User: The target is the FAD assembly factor SdhE from Alphaproteobacteria, possibly just one domain of it, and the binder is a nanobody.

Target sequence: MTVIPDSPDVVLRPKQKAVLFRAMRRTMSEVERIMQRFIAQELVHMDDVACDRFSELLNQSDADLWDWLTGIKTPPVSVNREDLHRLERYRRE

Starting nanobody: QVQLVESGGGLVQAGGSLRLSCAASRSLRSLVMIGWYRQAPGKQRELVADIILEESIKYADSVKGRFTIARDNAKNTAYLQMNSLKPEDTAVYYCNAEPLRSLTQELWGQGTQVTVSS

Where is the site?

Model: It spans SdhE's N-terminal loop around Ser7 to Val10, a helical surface bearing Lys17, Leu20, Phe21 and Met24, the adjoining Arg25, and a helical stretch from Gln36 to Val44. Numbering is sequential along each chain, with no antibody scheme. Every structure and effect described here comes from computational prediction rather than measurement.

User: The binder's Glu98, in CDR3, only grazes target Met24 and Gln36. Is Glu98→Gln an upgrade?

Model: Yes, a predicted upgrade, and this mutant becomes the current lead. Gln98 grazes the same residues, so contacts don't explain the gain. Removing a charge near the interface may lower the cost of shedding water.

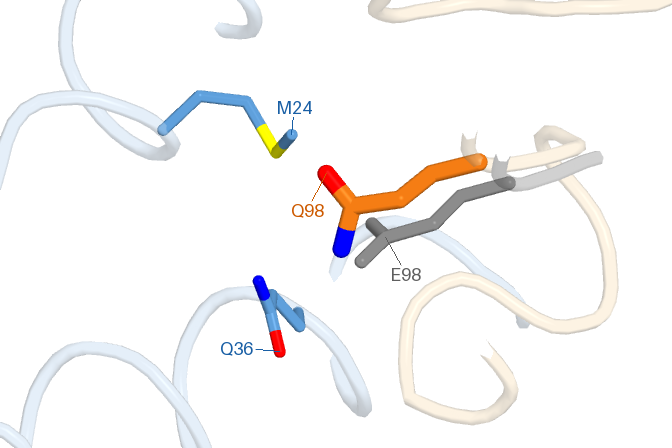
Glu98→Gln beside target Met24 and Gln36, with the old side chain gray, the new one orange and target residues blue. These views use one predicted model apiece and draw its polar contacts as dashes; the text follows the consensus of the predictions, so the two can differ.

User: Binder Glu55 forms a salt bridge with target Lys17 and rests on Phe21, while binder Leu103 lies against target Met24, Gln36 and Ile39. How would Glu55→Trp + Leu103→Asn fare?

Model: Likely far worse than the current lead. No reliable pose emerges. Losing either the charge pair or the hydrophobic contact could be responsible.

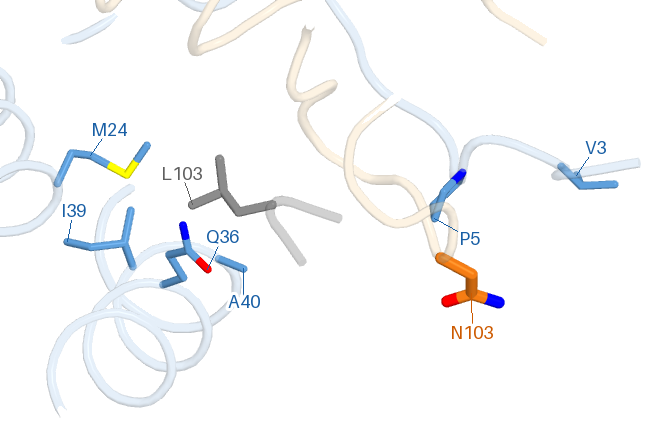
Leu103→Asn, overlaid on the earlier pose, near target Met24, Gln36, Ile39 and Ala40.

User: Binder Leu53, in CDR2, nestles among target Val10, Lys17, Leu20 and Phe21. How would you categorise Leu53→Phe?

Model: As affinity-reducing, by prediction. The ring reaches target Leu12 but leaves Lys17, and binder Lys58 comes off target Arg25. The extra bulk may shift how CDR2 sits.

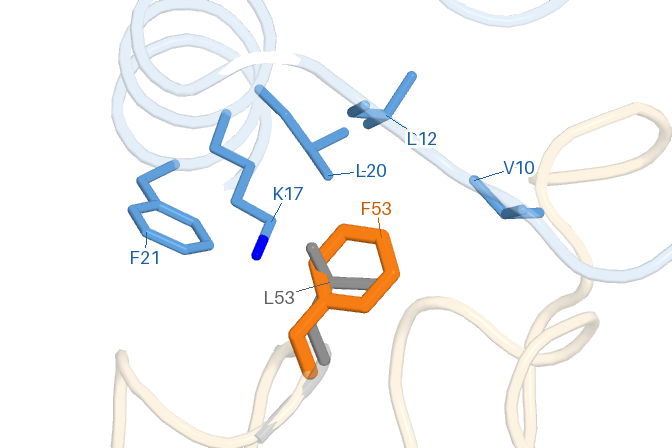
Leu53→Phe among target Val10, Leu12, Lys17, Leu20 and Phe21.

User: Binder Arg26, in CDR1, just brushes target Ile4. Does Arg26→Tyr hurt binding?

Model: No, predicted binding is essentially unchanged, and the current lead keeps arginine. Tyrosine only skims target Asp6 and Ser7, suggesting that neither side chain contributes much in this design.

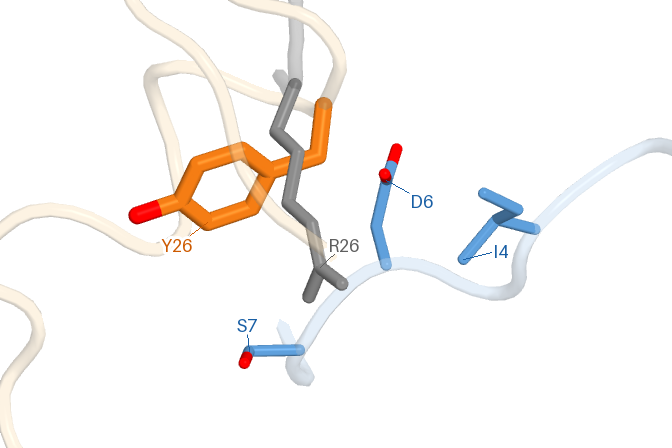
Arg26→Tyr near target Ile4, Asp6 and Ser7.

User: Binder Lys58, in CDR2, lies against target Arg25. Does Lys58→Leu weaken or strengthen the grip?

Model: It weakens the modelled grip. Leucine still meets Arg25, but binder Met33 loses contact with target Met24. Lysine's long, flexible chain may fit here better than a branched one.

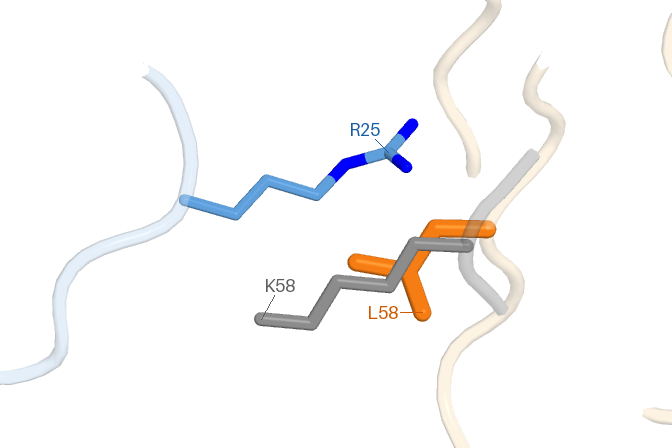
Lys58→Leu beside target Arg25.

User: Binder Ser102, in CDR3, hardly reaches target Ile4. Assess whether Ser102→Lys damages binding.

Model: It doesn't; computed binding is stable, and serine stays. The longer lysine does settle against Ile4, but that peripheral contact apparently adds little.

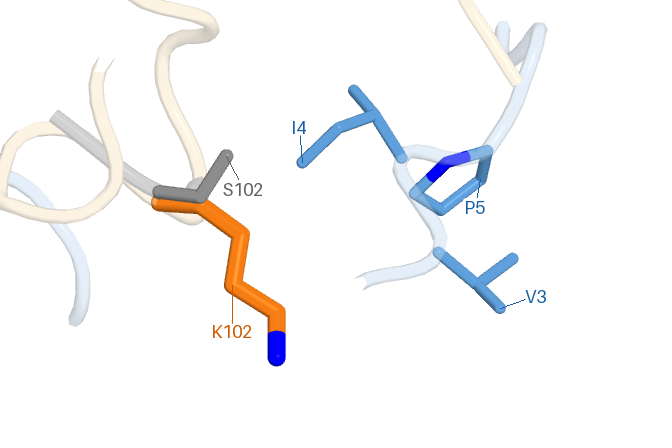
Ser102→Lys near target Val3, Ile4 and Pro5.

User: Binder Glu55 engages target Lys17 and Phe21, while Leu107 in CDR3 has no steady target contact. Is Glu55→Val + Leu107→Tyr an upgrade?

Model: No, a large predicted downgrade, with no dependable pose to inspect. Valine cannot form the salt bridge to Lys17, which is a plausible cause, though Tyr107 may contribute.

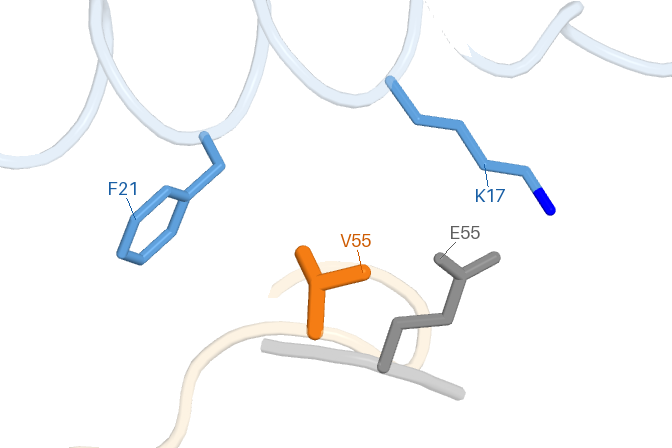
Glu55→Val beside target Lys17 and Phe21.

User: Binder Leu53 touches target Val10, Lys17, Leu20 and Phe21. Were the binder to carry Leu53→Ile, how would it fare?

Model: Likely worse than the current lead. Isoleucine keeps Lys17 and Phe21 but loses Val10 and Leu20. It matches leucine in size while branching nearer the backbone, so shape seems to matter here.

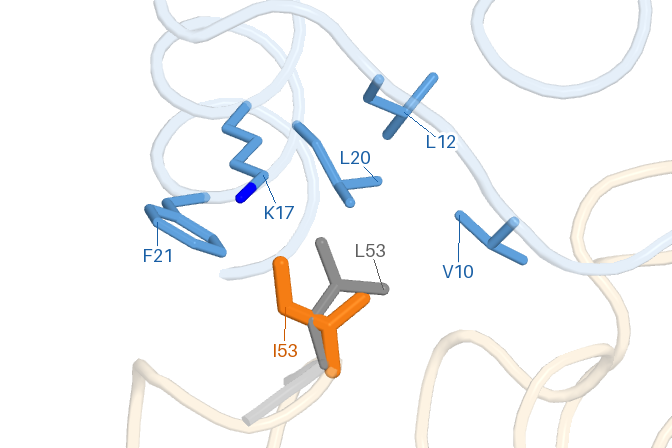
Leu53→Ile among target Val10, Leu12, Lys17, Leu20 and Phe21.

User: Categorise Leu53→Tyr, which replaces the same leucine in that largely hydrophobic patch.

Model: It is expected to reduce affinity. Tyrosine contacts target Leu12, Leu20 and Phe21, giving up Val10 and Lys17. Binder Arg29 also loses its backbone hydrogen bond to target Val10, and binder Ser30 leaves target Ser7. The ring may push the target's loop away from CDR1.

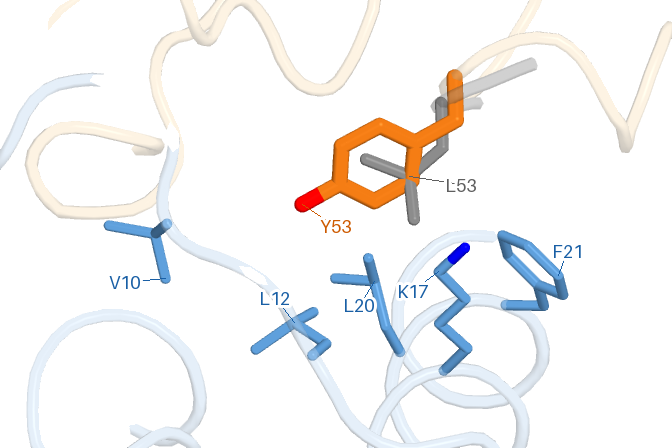
Leu53→Tyr among target Val10, Leu12, Lys17, Leu20 and Phe21.

User: In CDR3, Arg101 lightly touches target Ala40 and Val44, and Thr104 skims target Gln36 and Arg37. Does Arg101→Glu + Thr104→Gly hurt binding?

Model: No, it is predicted to help, and both mutations join Gln98 in the current lead. Glu101 merely brushes Ala40 and Gly104 brushes Gln36, which explains little. The charge reversal or glycine's backbone freedom might help the loop settle, but their effects can't be separated.

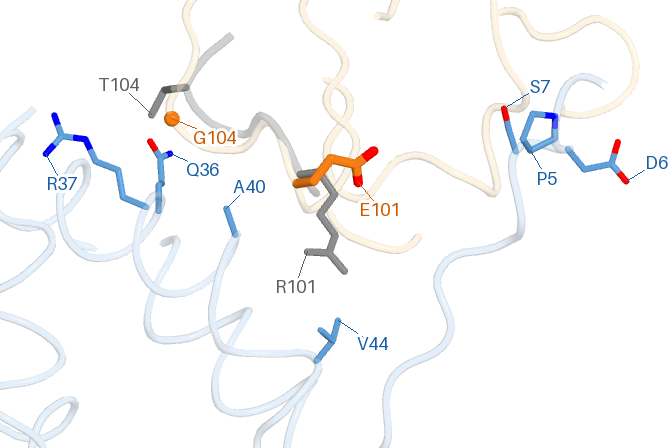
Arg101→Glu + Thr104→Gly near target Ser7, Gln36, Arg37, Ala40 and Val44.

User: Binder Arg26 now grazes target Ser7, and binder Glu55 still pairs with target Lys17 and rests on Phe21. Does Arg26→Asn + Glu55→Leu weaken or strengthen the grip?

Model: It greatly weakens the predicted grip. Asn26 contacts target Asp6 and hydrogen-bonds to the Ser7 backbone, and other contacts form at target Asp9 and Val10, although binder Leu53 loses Val10. Leu55 keeps Phe21 but has no salt bridge. That loss plausibly outweighs the gains, though neither mutation is isolated.

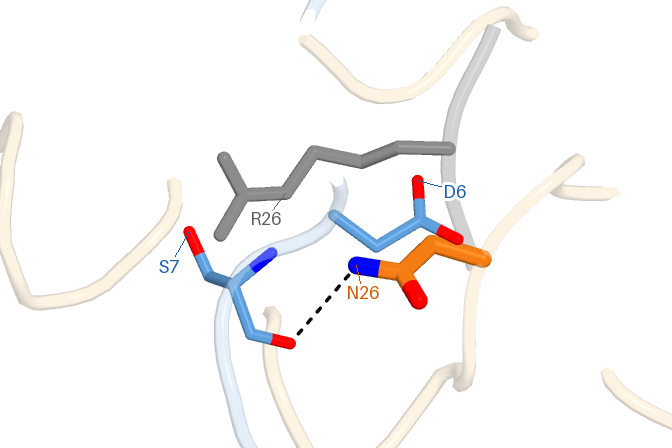
Arg26→Asn beside target Asp6 and Ser7.

User: Binder Ser30, in CDR1, sits against target Ser7, which binder Arg26 only grazes. Assess whether Arg26→Tyr + Ser30→Thr damages binding.

Model: It does; modelled binding suffers badly. Tyr26 has no steady contact, Thr30 only skims target Asp9 and Val10, and binder Leu53 loses Val10. Since Arg26→Tyr alone is neutral in an earlier design, suspicion falls on threonine's extra methyl group crowding the target's loop.

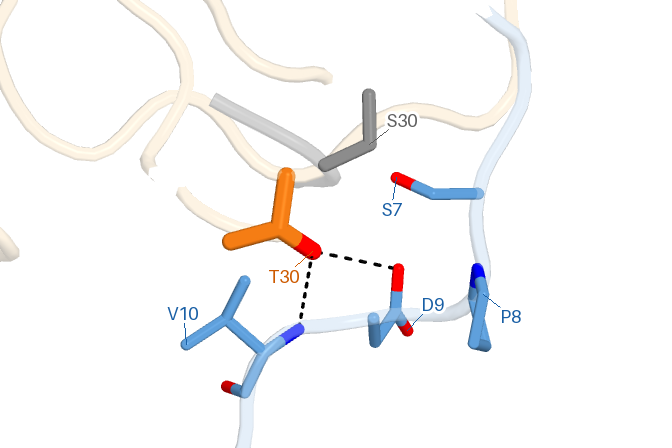
Ser30→Thr near target Ser7, Pro8, Asp9 and Val10.

User: Binder Pro99, in CDR3, makes no lasting contact with the target. Is Pro99→Arg an upgrade?

Model: Yes, a computed upgrade, and it is carried into the current lead. Arg99 hydrogen-bonds to target Ser7, and binder Leu100 comes to rest on target Val10. The long hydrogen-bond donor probably helps, as may release from proline's backbone constraint.

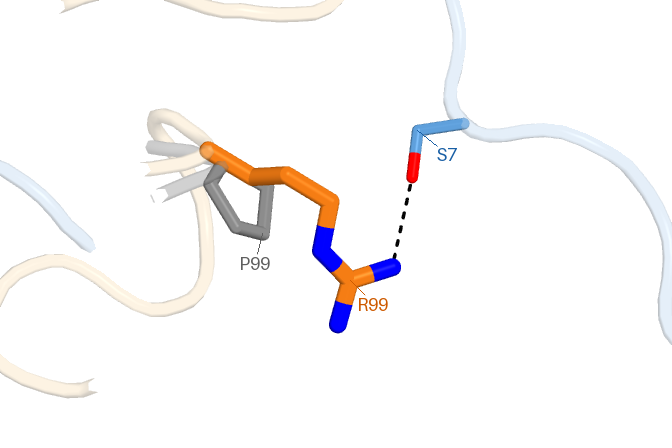
Pro99→Arg beside target Ser7.

User: Binder Leu103, in CDR3, lies against target Met24, Gln36 and Ile39. How would a Leu103→Gly mutant fare?

Model: Likely far worse than the current lead. Gly103 instead makes a backbone hydrogen bond to target Gln41. Binder Leu100 moves from target Val10 to Ile39, Ala40 and Val44, and binder Arg99 loses target Ser7. This suggests that the Leu103 side chain anchors CDR3, which rearranges without it.

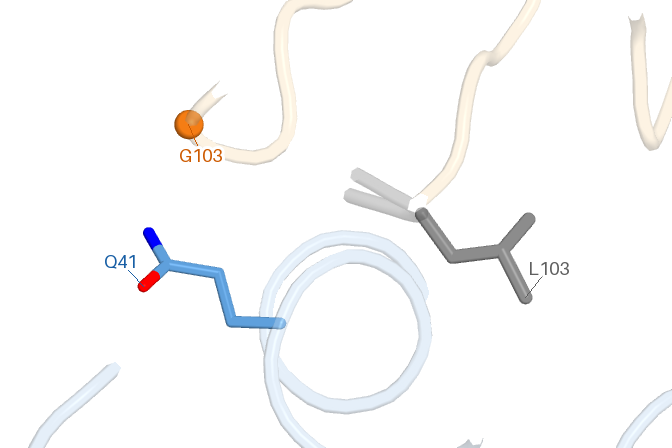
Leu103→Gly near target Gln41, with the earlier binder overlaid on the new pose.

User: Binder Leu53 contacts target Val10, Lys17, Leu20 and Phe21, and binder Leu100 shares Val10. Categorise Leu53→Ile + Leu100→Met.

Model: Affinity-reducing, in the prediction. Ile53 holds only Leu20 and Phe21, while Met100 keeps Val10 and adds target Leu12. Isoleucine is unfavorable alone in an earlier design, so it could account for this; methionine's own effect is unclear.

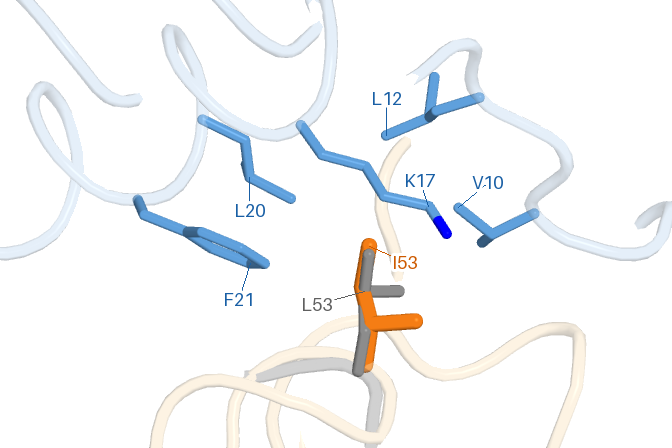
Leu53→Ile amid target Val10, Leu12, Lys17, Leu20 and Phe21.

User: With binder Leu53 on those same four target residues, does Leu53→Tyr hurt binding now that CDR3 has changed?

Model: Yes, it hurts predicted binding again. Tyrosine meets target Leu12, Lys17 and Leu20, and binder Leu100 gains Leu12. However, CDR1 loses the Arg29 backbone bond to target Val10, the Ser30 contact with target Ser7 and the Val32 contact with target Leu20. The ring again seems too bulky.

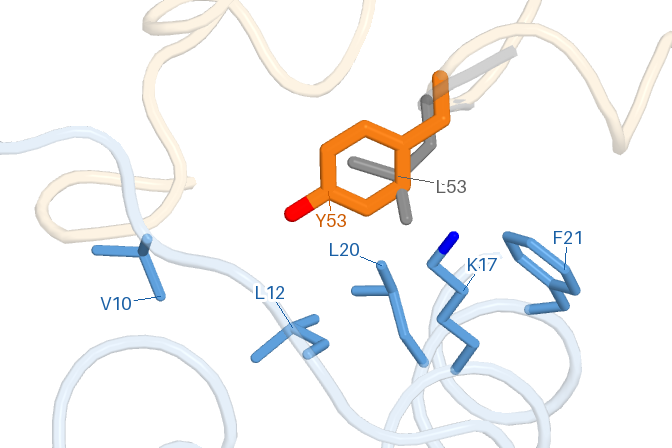
Leu53→Tyr amid target Val10, Leu12, Lys17, Leu20 and Phe21.

User: Binder Asp50, in CDR2, forms a salt bridge with target Arg25, and binder Leu103 touches target Met24, Gln36 and Ile39. Does Asp50→Tyr + Leu103→Trp weaken or strengthen the grip?

Model: It sharply weakens the expected grip, and the binder can't be placed reliably. Tyrosine removes a charge pair and tryptophan may overfill leucine's spot; either or both could be the cause.

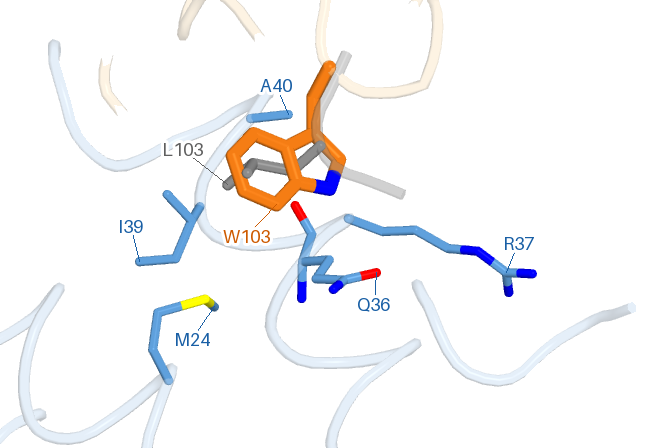
Leu103→Trp near target Met24, Gln36, Arg37, Ile39 and Ala40.

User: Binder Leu100 rests on target Val10. Assess whether Leu100→Tyr damages binding.

Model: It does; computed binding suffers greatly. Tyrosine keeps Val10, adds target Ile39 and Val44, and hydrogen-bonds to the Ile39 backbone. These added contacts don't explain the drop, though accommodating the ring might strain CDR3.

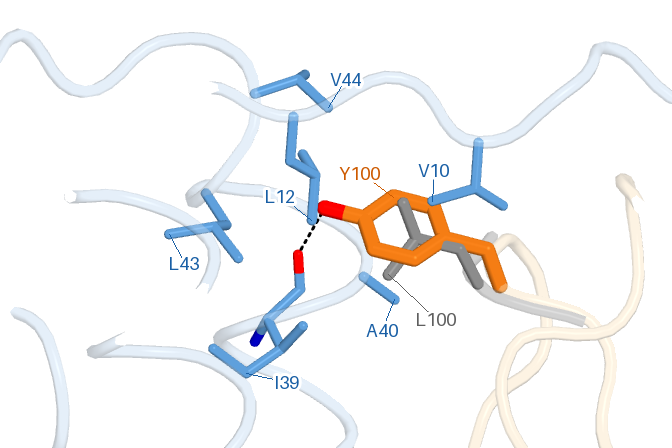
Leu100→Tyr among target Val10, Leu12, Ile39, Ala40, Leu43 and Val44.

User: Binder Ile57, in CDR2, makes only glancing contact with target Arg25. Is Ile57→Val an upgrade?

Model: No, more of a predicted sidegrade, so isoleucine stays. Valine touches Arg25 just as lightly, suggesting that the extra carbon does little at the interface.

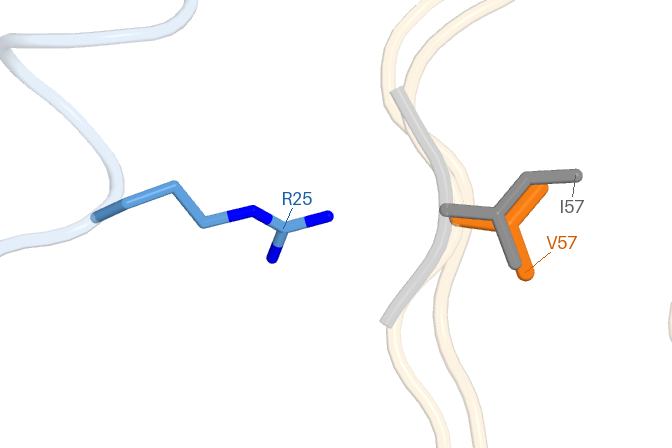
Ile57→Val beside target Arg25.

User: Which design comes out best overall?

Model: The one carrying Glu98→Gln + Pro99→Arg + Arg101→Glu + Thr104→Gly.

Final sequence: QVQLVESGGGLVQAGGSLRLSCAASRSLRSLVMIGWYRQAPGKQRELVADIILEESIKYADSVKGRFTIARDNAKNTAYLQMNSLKPEDTAVYYCNAQRLESLGQELWGQGTQVTVSS

Its predicted binding is far better than the starting nanobody's, with moderate confidence in the interface. In this final model, binder Arg99 and Glu101 both hydrogen-bond to target Ser7, and binder Arg26 forms a salt bridge with target Asp6.

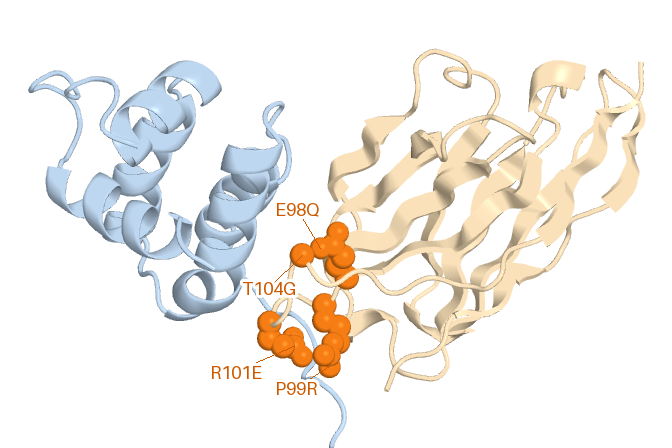
The whole final complex, with the target pale blue, the binder pale orange and side chains that differ from the start as orange spheres.

User: What does this target want from a binder?

Model: The predictions favor a closely fitted hydrophobic core bordered by charge pairs. Binder Ile52 and Leu53 cover the target's Leu20 and Phe21 patch, and binder Leu103 sits on target Met24, Gln36 and Ile39. Leucine beats every alternative tried at 53, and all mutants lacking it at 103 fare far worse.

They also favor keeping binder Asp50 and Glu55 opposite target Arg25 and Lys17, although that evidence comes only from double mutants. Lysine is preferred to leucine at binder position 58. Along the target's N-terminal loop, the favored arrangement keeps the binder's Arg29 backbone bond, a small Ser30 and Leu100.

The predicted gains all lie in CDR3, at positions that begin with little or no contact: neutral glutamine at 98, arginine at 99, and glutamate at 101 together with glycine at 104. The predictions argue against aromatic rings or isoleucine at 53, tyrosine at 100, stripping the side chain from 103, and trading the salt bridges for hydrophobic residues.